The target is a putative RNA-directed DNA polymerase from the 50 kb inversion clade, possibly a single domain of it.

Target sequence: MSKFDIEKFDGKISFSIWRVQMRVVLIQSRLKKVLDGKSKKPTSMTDDQWDELDEKTLSSIQLCLSNEVLLEVANKETVAALWLKLETLYMT

Starting nanobody, numbered sequentially like the target: QVQLVESGGGSVQAGGSLRLSCAASGNVSSLDVMGWFRQGPGKEREGVASIILILGGTYYTDSVKGRFTISQDNAKNTIYLQMNSLKPEDTAMYFCAGASARSVRGVFDLDYGYWGRGTQVTVSS

This is the structural model for those sequences.
Amino acid sequence: MSKFDIEKFDGKISFSIWRVQMRVVLIQSRLKKVLDGKSKKPTSMTDDQWDELDEKTLSSIQLCLSNEVLLEVANKETVAALWLKLETLYMT
Amino acid sequence: QVQLVESGGGSVQAGGSLRLSCAASGNVSSLDVMGWFRQGPGKEREGVASIILILGGTYYTDSVKGRFTISQDNAKNTIYLQMNSLKPEDTAMYFCAGASARSVRGVFDLDYGYWGRGTQVTVSS
Repeated sequence: MSKFDIEKFDGKISFSIWRVQMRVVLIQSRLKKVLDGKSKKPTSMTDDQWDELDEKTLSSIQLCLSNEVLLEVANKETVAALWLKLETLYMT
Repeated sequence: QVQLVESGGGSVQAGGSLRLSCAASGNVSSLDVMGWFRQGPGKEREGVASIILILGGTYYTDSVKGRFTISQDNAKNTIYLQMNSLKPEDTAMYFCAGASARSVRGVFDLDYGYWGRGTQVTVSS
């Protein structure tokens, strides 16, 4: 069995619940720092390594969004920017 | 370039089980998502199950939920499809596919960049 079944966020299910599930996955994958942005880059990591990690994480989170939601955030180029936009749009 | 090689197909009676494997080689670090697709005789290729590799998130088409399980072994660059409670309508050529998340918009889109040759699954009544 997979570790988690992450529902696609479609703007209709609870964002609060989906947000908690996605944060758990990111913490377990040691990707939580990417949510917080580049100010949290470890000194042991180069800028190129950070940018690659951010890009892979961003693209992977986008696959967990419906097309409708993705259109709202498609112009965001970092995980931190995408995450902030989702919270702005859907956090009640 | 990424190469994908499926194995584990075969013939089984309805109610039986099979486990498919797909080993990835080459530039495997370029892959963000892998999945299983199938094509029955005279039908269009359809998504079955997919996994987002860095996150471990899995997705299934409705007709296989509760019966099929996709999983990964990152050390071997391999994904699996455990197929239980097989039905005659599951008969198809099963393809492994892989993509960068930048190259696909959905986990079941057919524009994955890399495809295996397929492995046949035949379920008899």

All structures and outcomes here are computer predictions, with no laboratory measurement behind them.

## Mutant 1: D32H, L110F

With D32H in the binder's CDR1 loop and L110F in CDR3, predicted binding is reduced. Neither this mutant nor the start has a reliably modelled position on the target, so contacts cannot explain the loss. The start remains the best design so far.

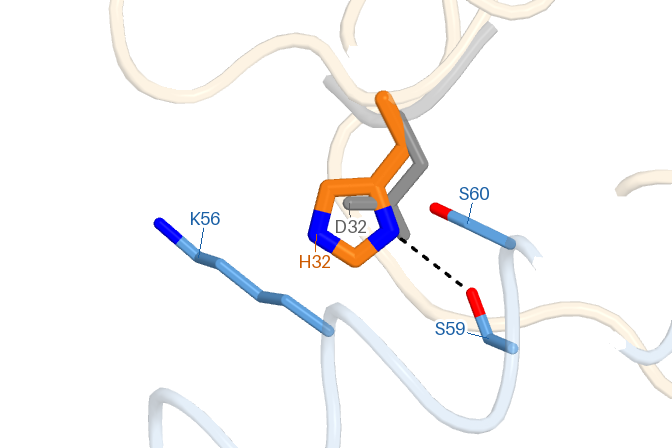
D32H near target K56, S59 and S60, with the old side chain gray, the new one orange and target residues blue. Throughout, dashed lines are the polar contacts of just the one model drawn; the text goes by what most predictions agree on, which may be fewer bonds.

## Mutant 2: G57V

The CDR2 replacement G57V brings a large predicted gain and is carried forward. A credible complex now appears, with valine resting against target I6 and V25. Glycine has no side chain to offer these hydrophobic residues, so the added nonpolar bulk probably anchors the loop.

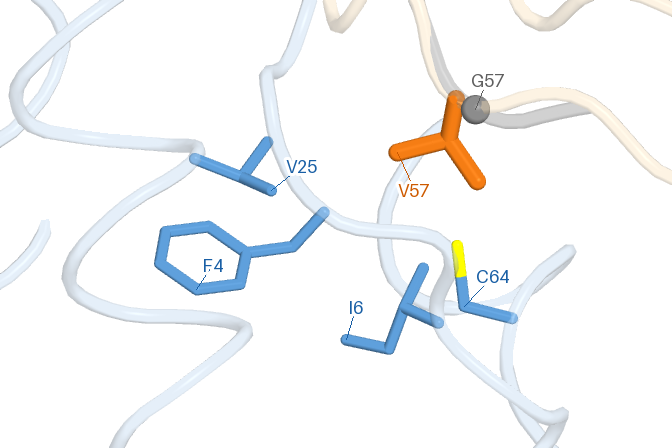
G57V with target F4, I6, V25 and C64.

## Mutant 3: D32E, Y59A

The predicted effect of D32E with Y59A (CDR2) is negative, and both are dropped. Binder D32 forms a salt bridge with target K56, whereas the longer glutamate only leans against it. Alanine gives up the tyrosine's packing on target E7 and K8. Either loss could outweigh a new backbone hydrogen bond between binder G56 and target F4.

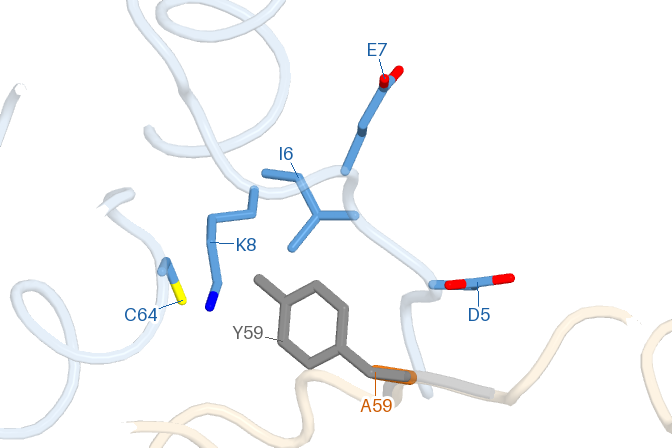
Y59A with target D5, I6, E7, K8 and C64.

## Mutant 4: S29D, R105S, G106V

Combining S29D in CDR1 with R105S and G106V in CDR3 gives a predicted loss, so none is kept. Position 29 retains its backbone hydrogen bond to target K56, but the CDR3 replacements lose light contacts with target N67 and K8. Binder R102 also loses its salt bridge to target E55, which may matter more than binder L31's new backbone bond to K56.

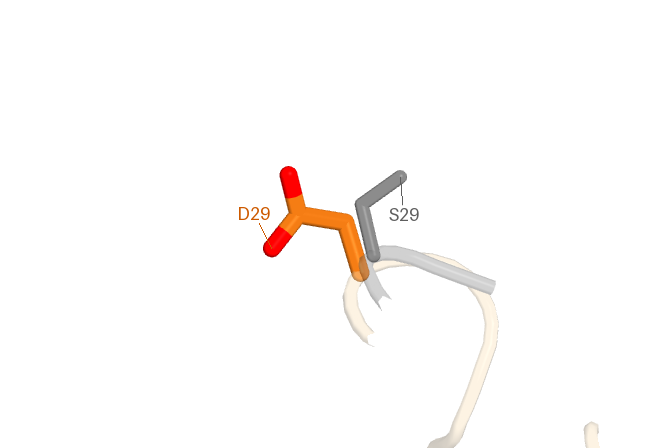
S29D, with no target residue near enough to draw.

## Mutant 5: V107L

V107L, in CDR3, leaves predicted binding essentially unchanged and is not adopted. Valine grazes target K8 and L63, and the longer leucine settles against both. Closer packing here apparently adds little.

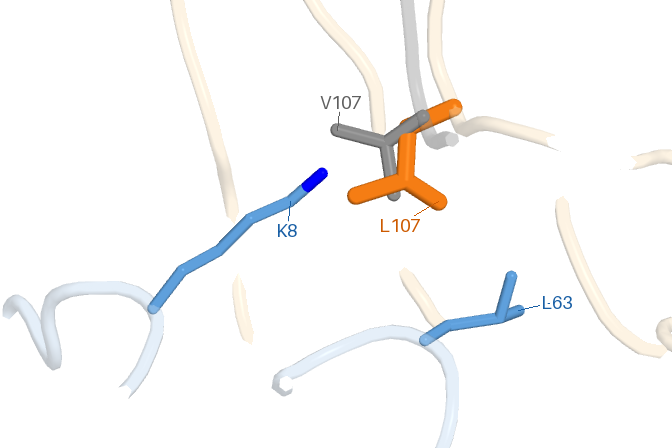
V107L with target K8 and L63.

## Mutant 6: S29T, G56A

Together, S29T and G56A (CDR2) have a neutral predicted effect and are set aside. Threonine preserves the hydrogen bond to target K56, which uses the binder's backbone. Binder position 56 makes no lasting contact as glycine or alanine.

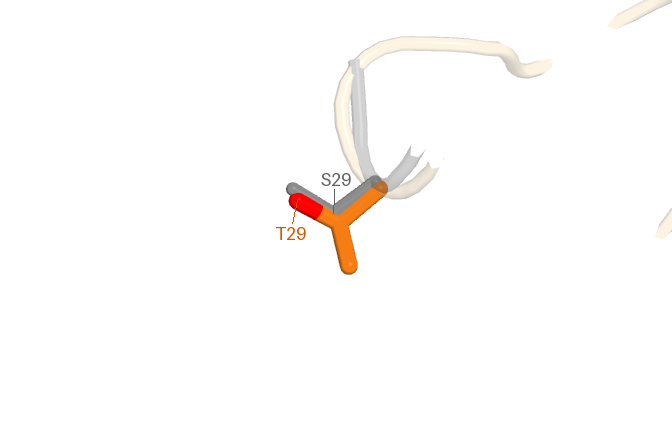
S29T, with no target residue within drawing range.

## Mutant 7: L31P, I54R

With L31P in CDR1 and I54R in CDR2, the binder is predicted to bind far worse, and both are discarded. Binder I54 packs against target L31 and K56 and makes a backbone hydrogen bond with target S29. In the mutant the binder shifts, and arginine lies against target I17 instead.

Proline loses the leucine's slight contact with target K56. Binder S29 and D32 also let go of K56, and binder V33 leaves target L63. A charge in a largely nonpolar site could be responsible, as could proline's constraint on the loop.

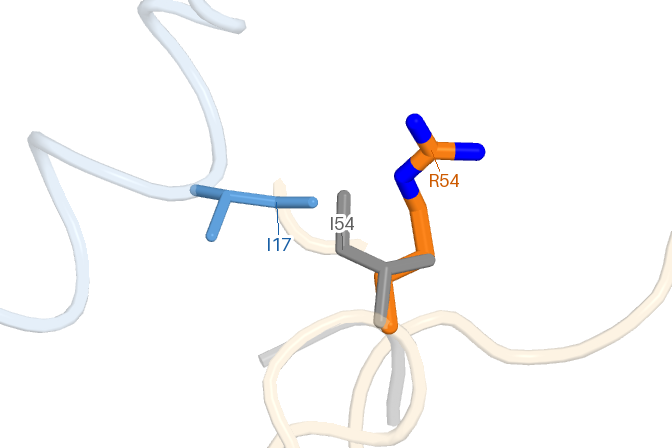
I54R with target I17, the old binder superimposed on the new pose.

## Mutant 8: R105S

R105S alone reduces predicted binding and is not kept. Arginine brushes target N67, while the shorter serine has no steady partner. Losing that reach may explain the result, although the original contact is slight.

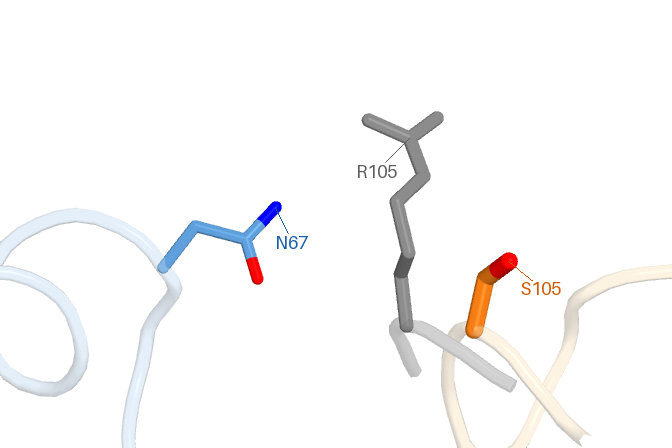
R105S with target N67.

## Mutant 9: D32N, S103G, R105S

Predicted binding improves with D32N plus the CDR3 replacements S103G and R105S, making this the best design so far. Asparagine trades the salt bridge with target K56 for hydrogen bonds to the K56 backbone and target S60. Unlike aspartate, its amide can donate hydrogen bonds as well as accept them.

Position 103 has no steady contact before or after, and 105 moves from grazing target N67 to grazing L63. Binder R102 gains packing on target S59 and a hydrogen bond to Q62, while binder V104 meets L63. Since R105S alone is unfavorable, the gain probably depends on D32N, S103G or the combination.

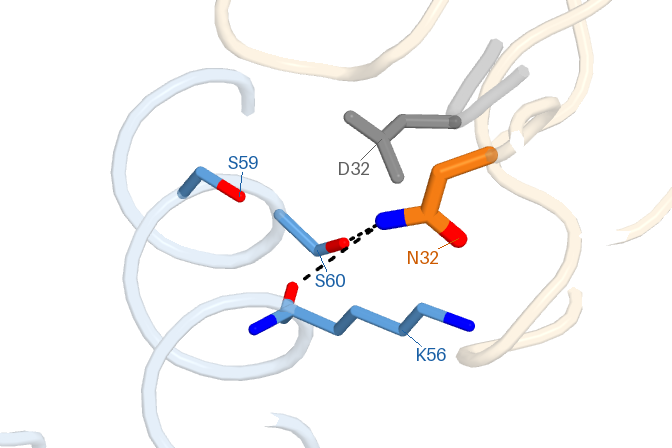
D32N with target K56, S59 and S60.

## Mutant 10: V28I, I54L, V107I

V28I (CDR1), I54L and V107I produce no clear change in predicted binding and are not retained. Position 28 stays out of contact. Leucine 54 keeps target L31 and K56 and adds T57, but loses the backbone bond to target S29. Isoleucine 107 adds target K8 to its L63 contact, while binder V104 leaves L63. These exchanges may cancel.

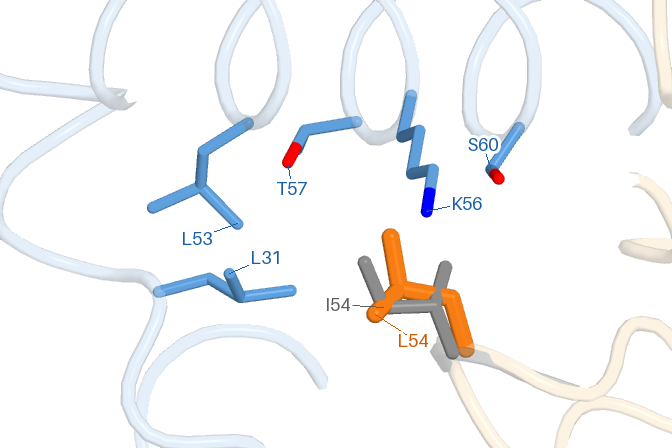
I54L with target L31, L53, K56, T57 and S60.

## Mutant 11: S29K

The predicted effect of S29K is neutral, so serine stays. The hydrogen bond to target K56 persists, as it does with aspartate and threonine, consistent with position 29 contributing mainly its backbone.

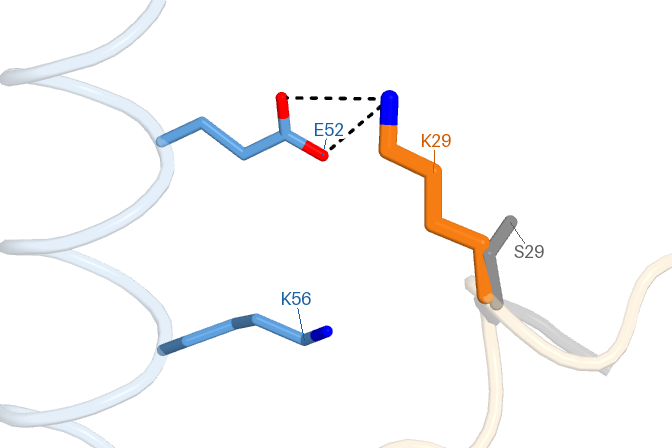
S29K with target E52 and K56.

## Mutant 12: I51P, I52V

The CDR2 pair I51P and I52V causes a large predicted loss and is dropped. Position 51 has no steady target contact either way, and valine 52 still meets target S60 and L63, as isoleucine does.

The larger changes lie in CDR3: binder A101 leaves target S59 and L63, and R102 loses its salt bridge to E55, though binder L110 gains contact with L63. Proline may distort the strand supporting the binding loops, but its effect is not isolated.

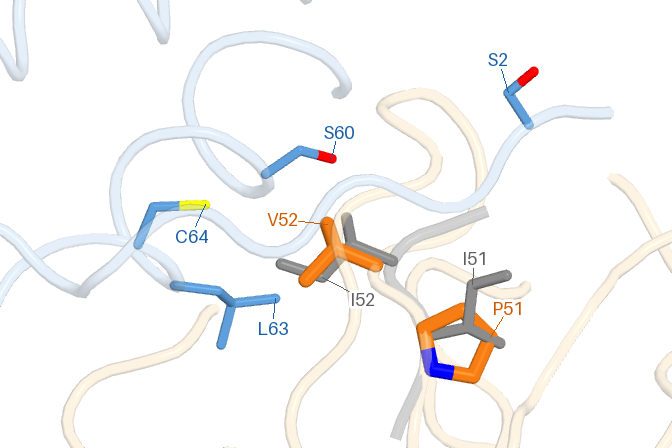
I52V and I51P with target S2, S60, L63 and C64.

## Mutant 13: N32D, V57K

With N32D and V57K, predicted binding is sharply reduced, and neither is kept. No dependable complex remains to show position 32's hydrogen bonds or position 57's packing on target I6 and V25. Aspartate 32 is compatible with binding in the model of mutant 2, so the likelier cause is lysine's charge at a hydrophobic patch.

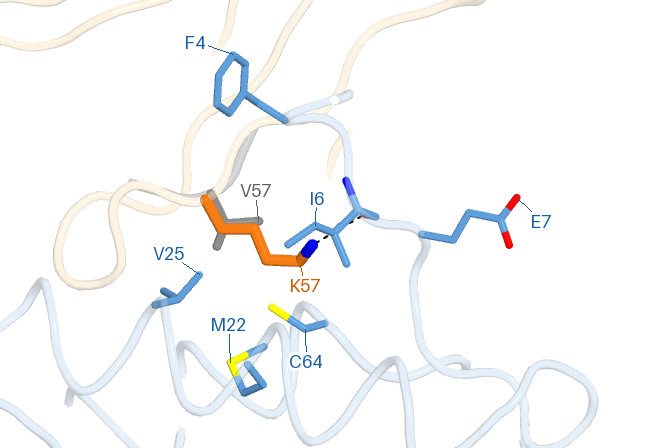
V57K with target F4, I6, E7, M22, V25 and C64.

## Mutant 14: V28I, L55I, V107I

Predicted binding holds level with V28I, L55I (CDR2) and V107I, and the best design so far stands. Position 28 remains unengaged, 55 still packs against target V25 and S60, and 107 against L63. Binder Y59 and R102 gain hydrogen bonds, and A101 moves from target S59 and L63 to K56. Similar hydrophobic side chains seem interchangeable here.

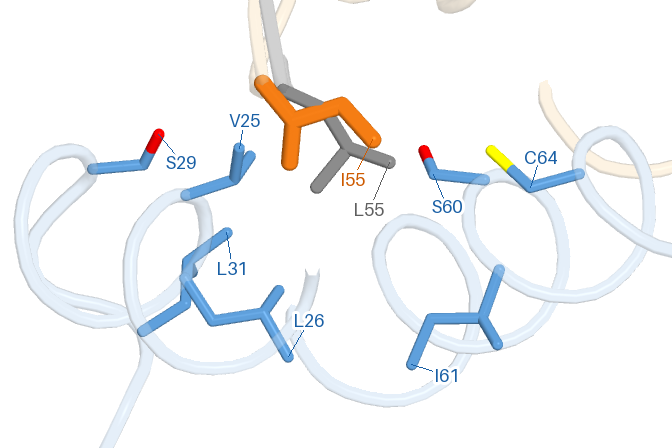
L55I with target V25, L26, S29, L31, S60, I61 and C64.

## Mutant 15: N32H, V33L

The CDR1 replacements N32H and V33L are predicted to bind worse and are discarded. Histidine rests on target K56 without asparagine's hydrogen bonds. Leucine only skims target L63, where valine packs, and binder V104 and V107 lose L63 too. Although binder L55 gains target I61, the larger side chains seem to fit less well.

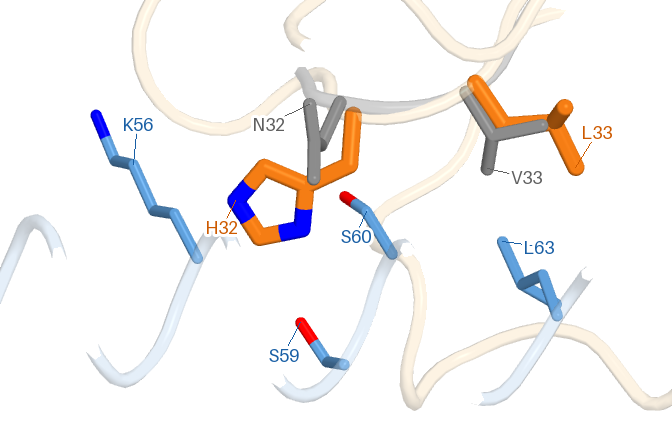
N32H and V33L with target K56, S59, S60 and L63.

## Mutant 16: I54L, F108G

Pairing I54L with F108G in CDR3 yields a predicted gain, and both are carried forward. Leucine gives up the backbone bond to target S29 but extends its packing from target L31 and K56 to T57 and S60. Binder L31 and N32 form new hydrogen bonds with K56, although N32 loses S60. Binder Y59 gains target E7 and loses C64.

Position 108 has no steady contact in either form. Because I54L brings no net gain in mutant 10, removing phenylalanine may help indirectly, but neither replacement is tested alone.

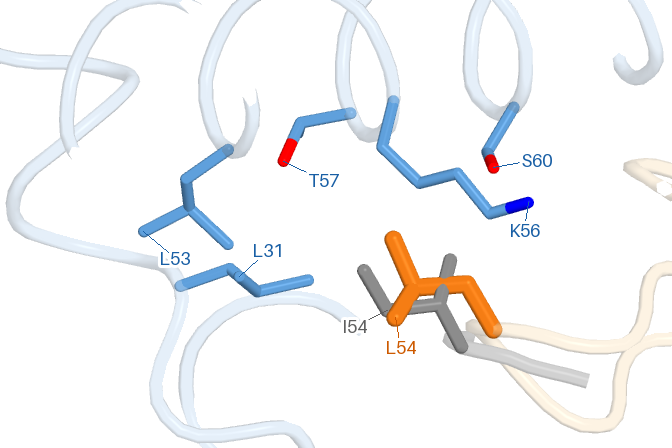
I54L with target L31, L53, K56, T57 and S60.

## What the target favors

Mutant 16 is the best design overall and is predicted to bind far better than the start. It carries D32N, I54L, G57V, S103G, R105S and F108G.

Final sequence: QVQLVESGGGSVQAGGSLRLSCAASGNVSSLNVMGWFRQGPGKEREGVASIILLLGVTYYTDSVKGRFTISQDNAKNTIYLQMNSLKPEDTAMYFCAGASARGVSGVGDLDYGYWGRGTQVTVSS

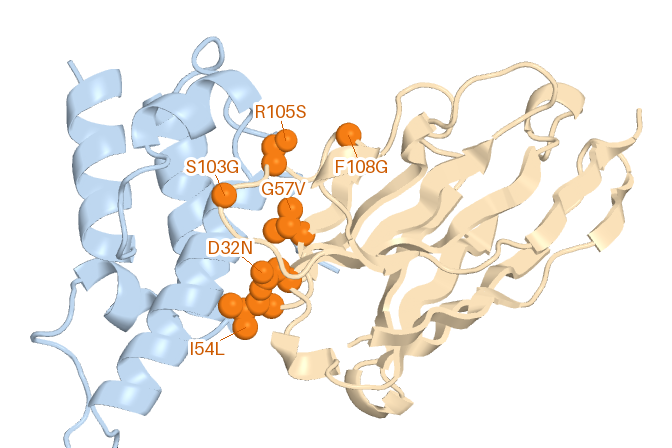
The final complex, with the target pale blue, the binder pale orange and side chains differing from the start as orange spheres.

The predictions favor a hydrophobic CDR2. Valine 57 against target I6 and V25 has the clearest support. Beside it, aliphatic residues at binder 52, 54 and 55 cover target V25, L31, S60 and L63, while binder Y59 lies along target E7 and K8.

In CDR1, the favored arrangement holds target K56 through the backbone of binder 29 and 31 and an asparagine at 32, with a compact valine at 33 on target L63. In CDR3, binder R102 pairs with target E55, the G103 backbone bonds to Q62, and S105 bonds to N67 and K8, although serine helps only, if at all, alongside other replacements. Binder positions 29 and 107 tolerate some variation.

The predictions argue against charge at binder 54 or 57, proline at 31 or 51, larger residues at 32 and 33, and removing the ring at 59. These warnings come from combined replacements, so each is an inference.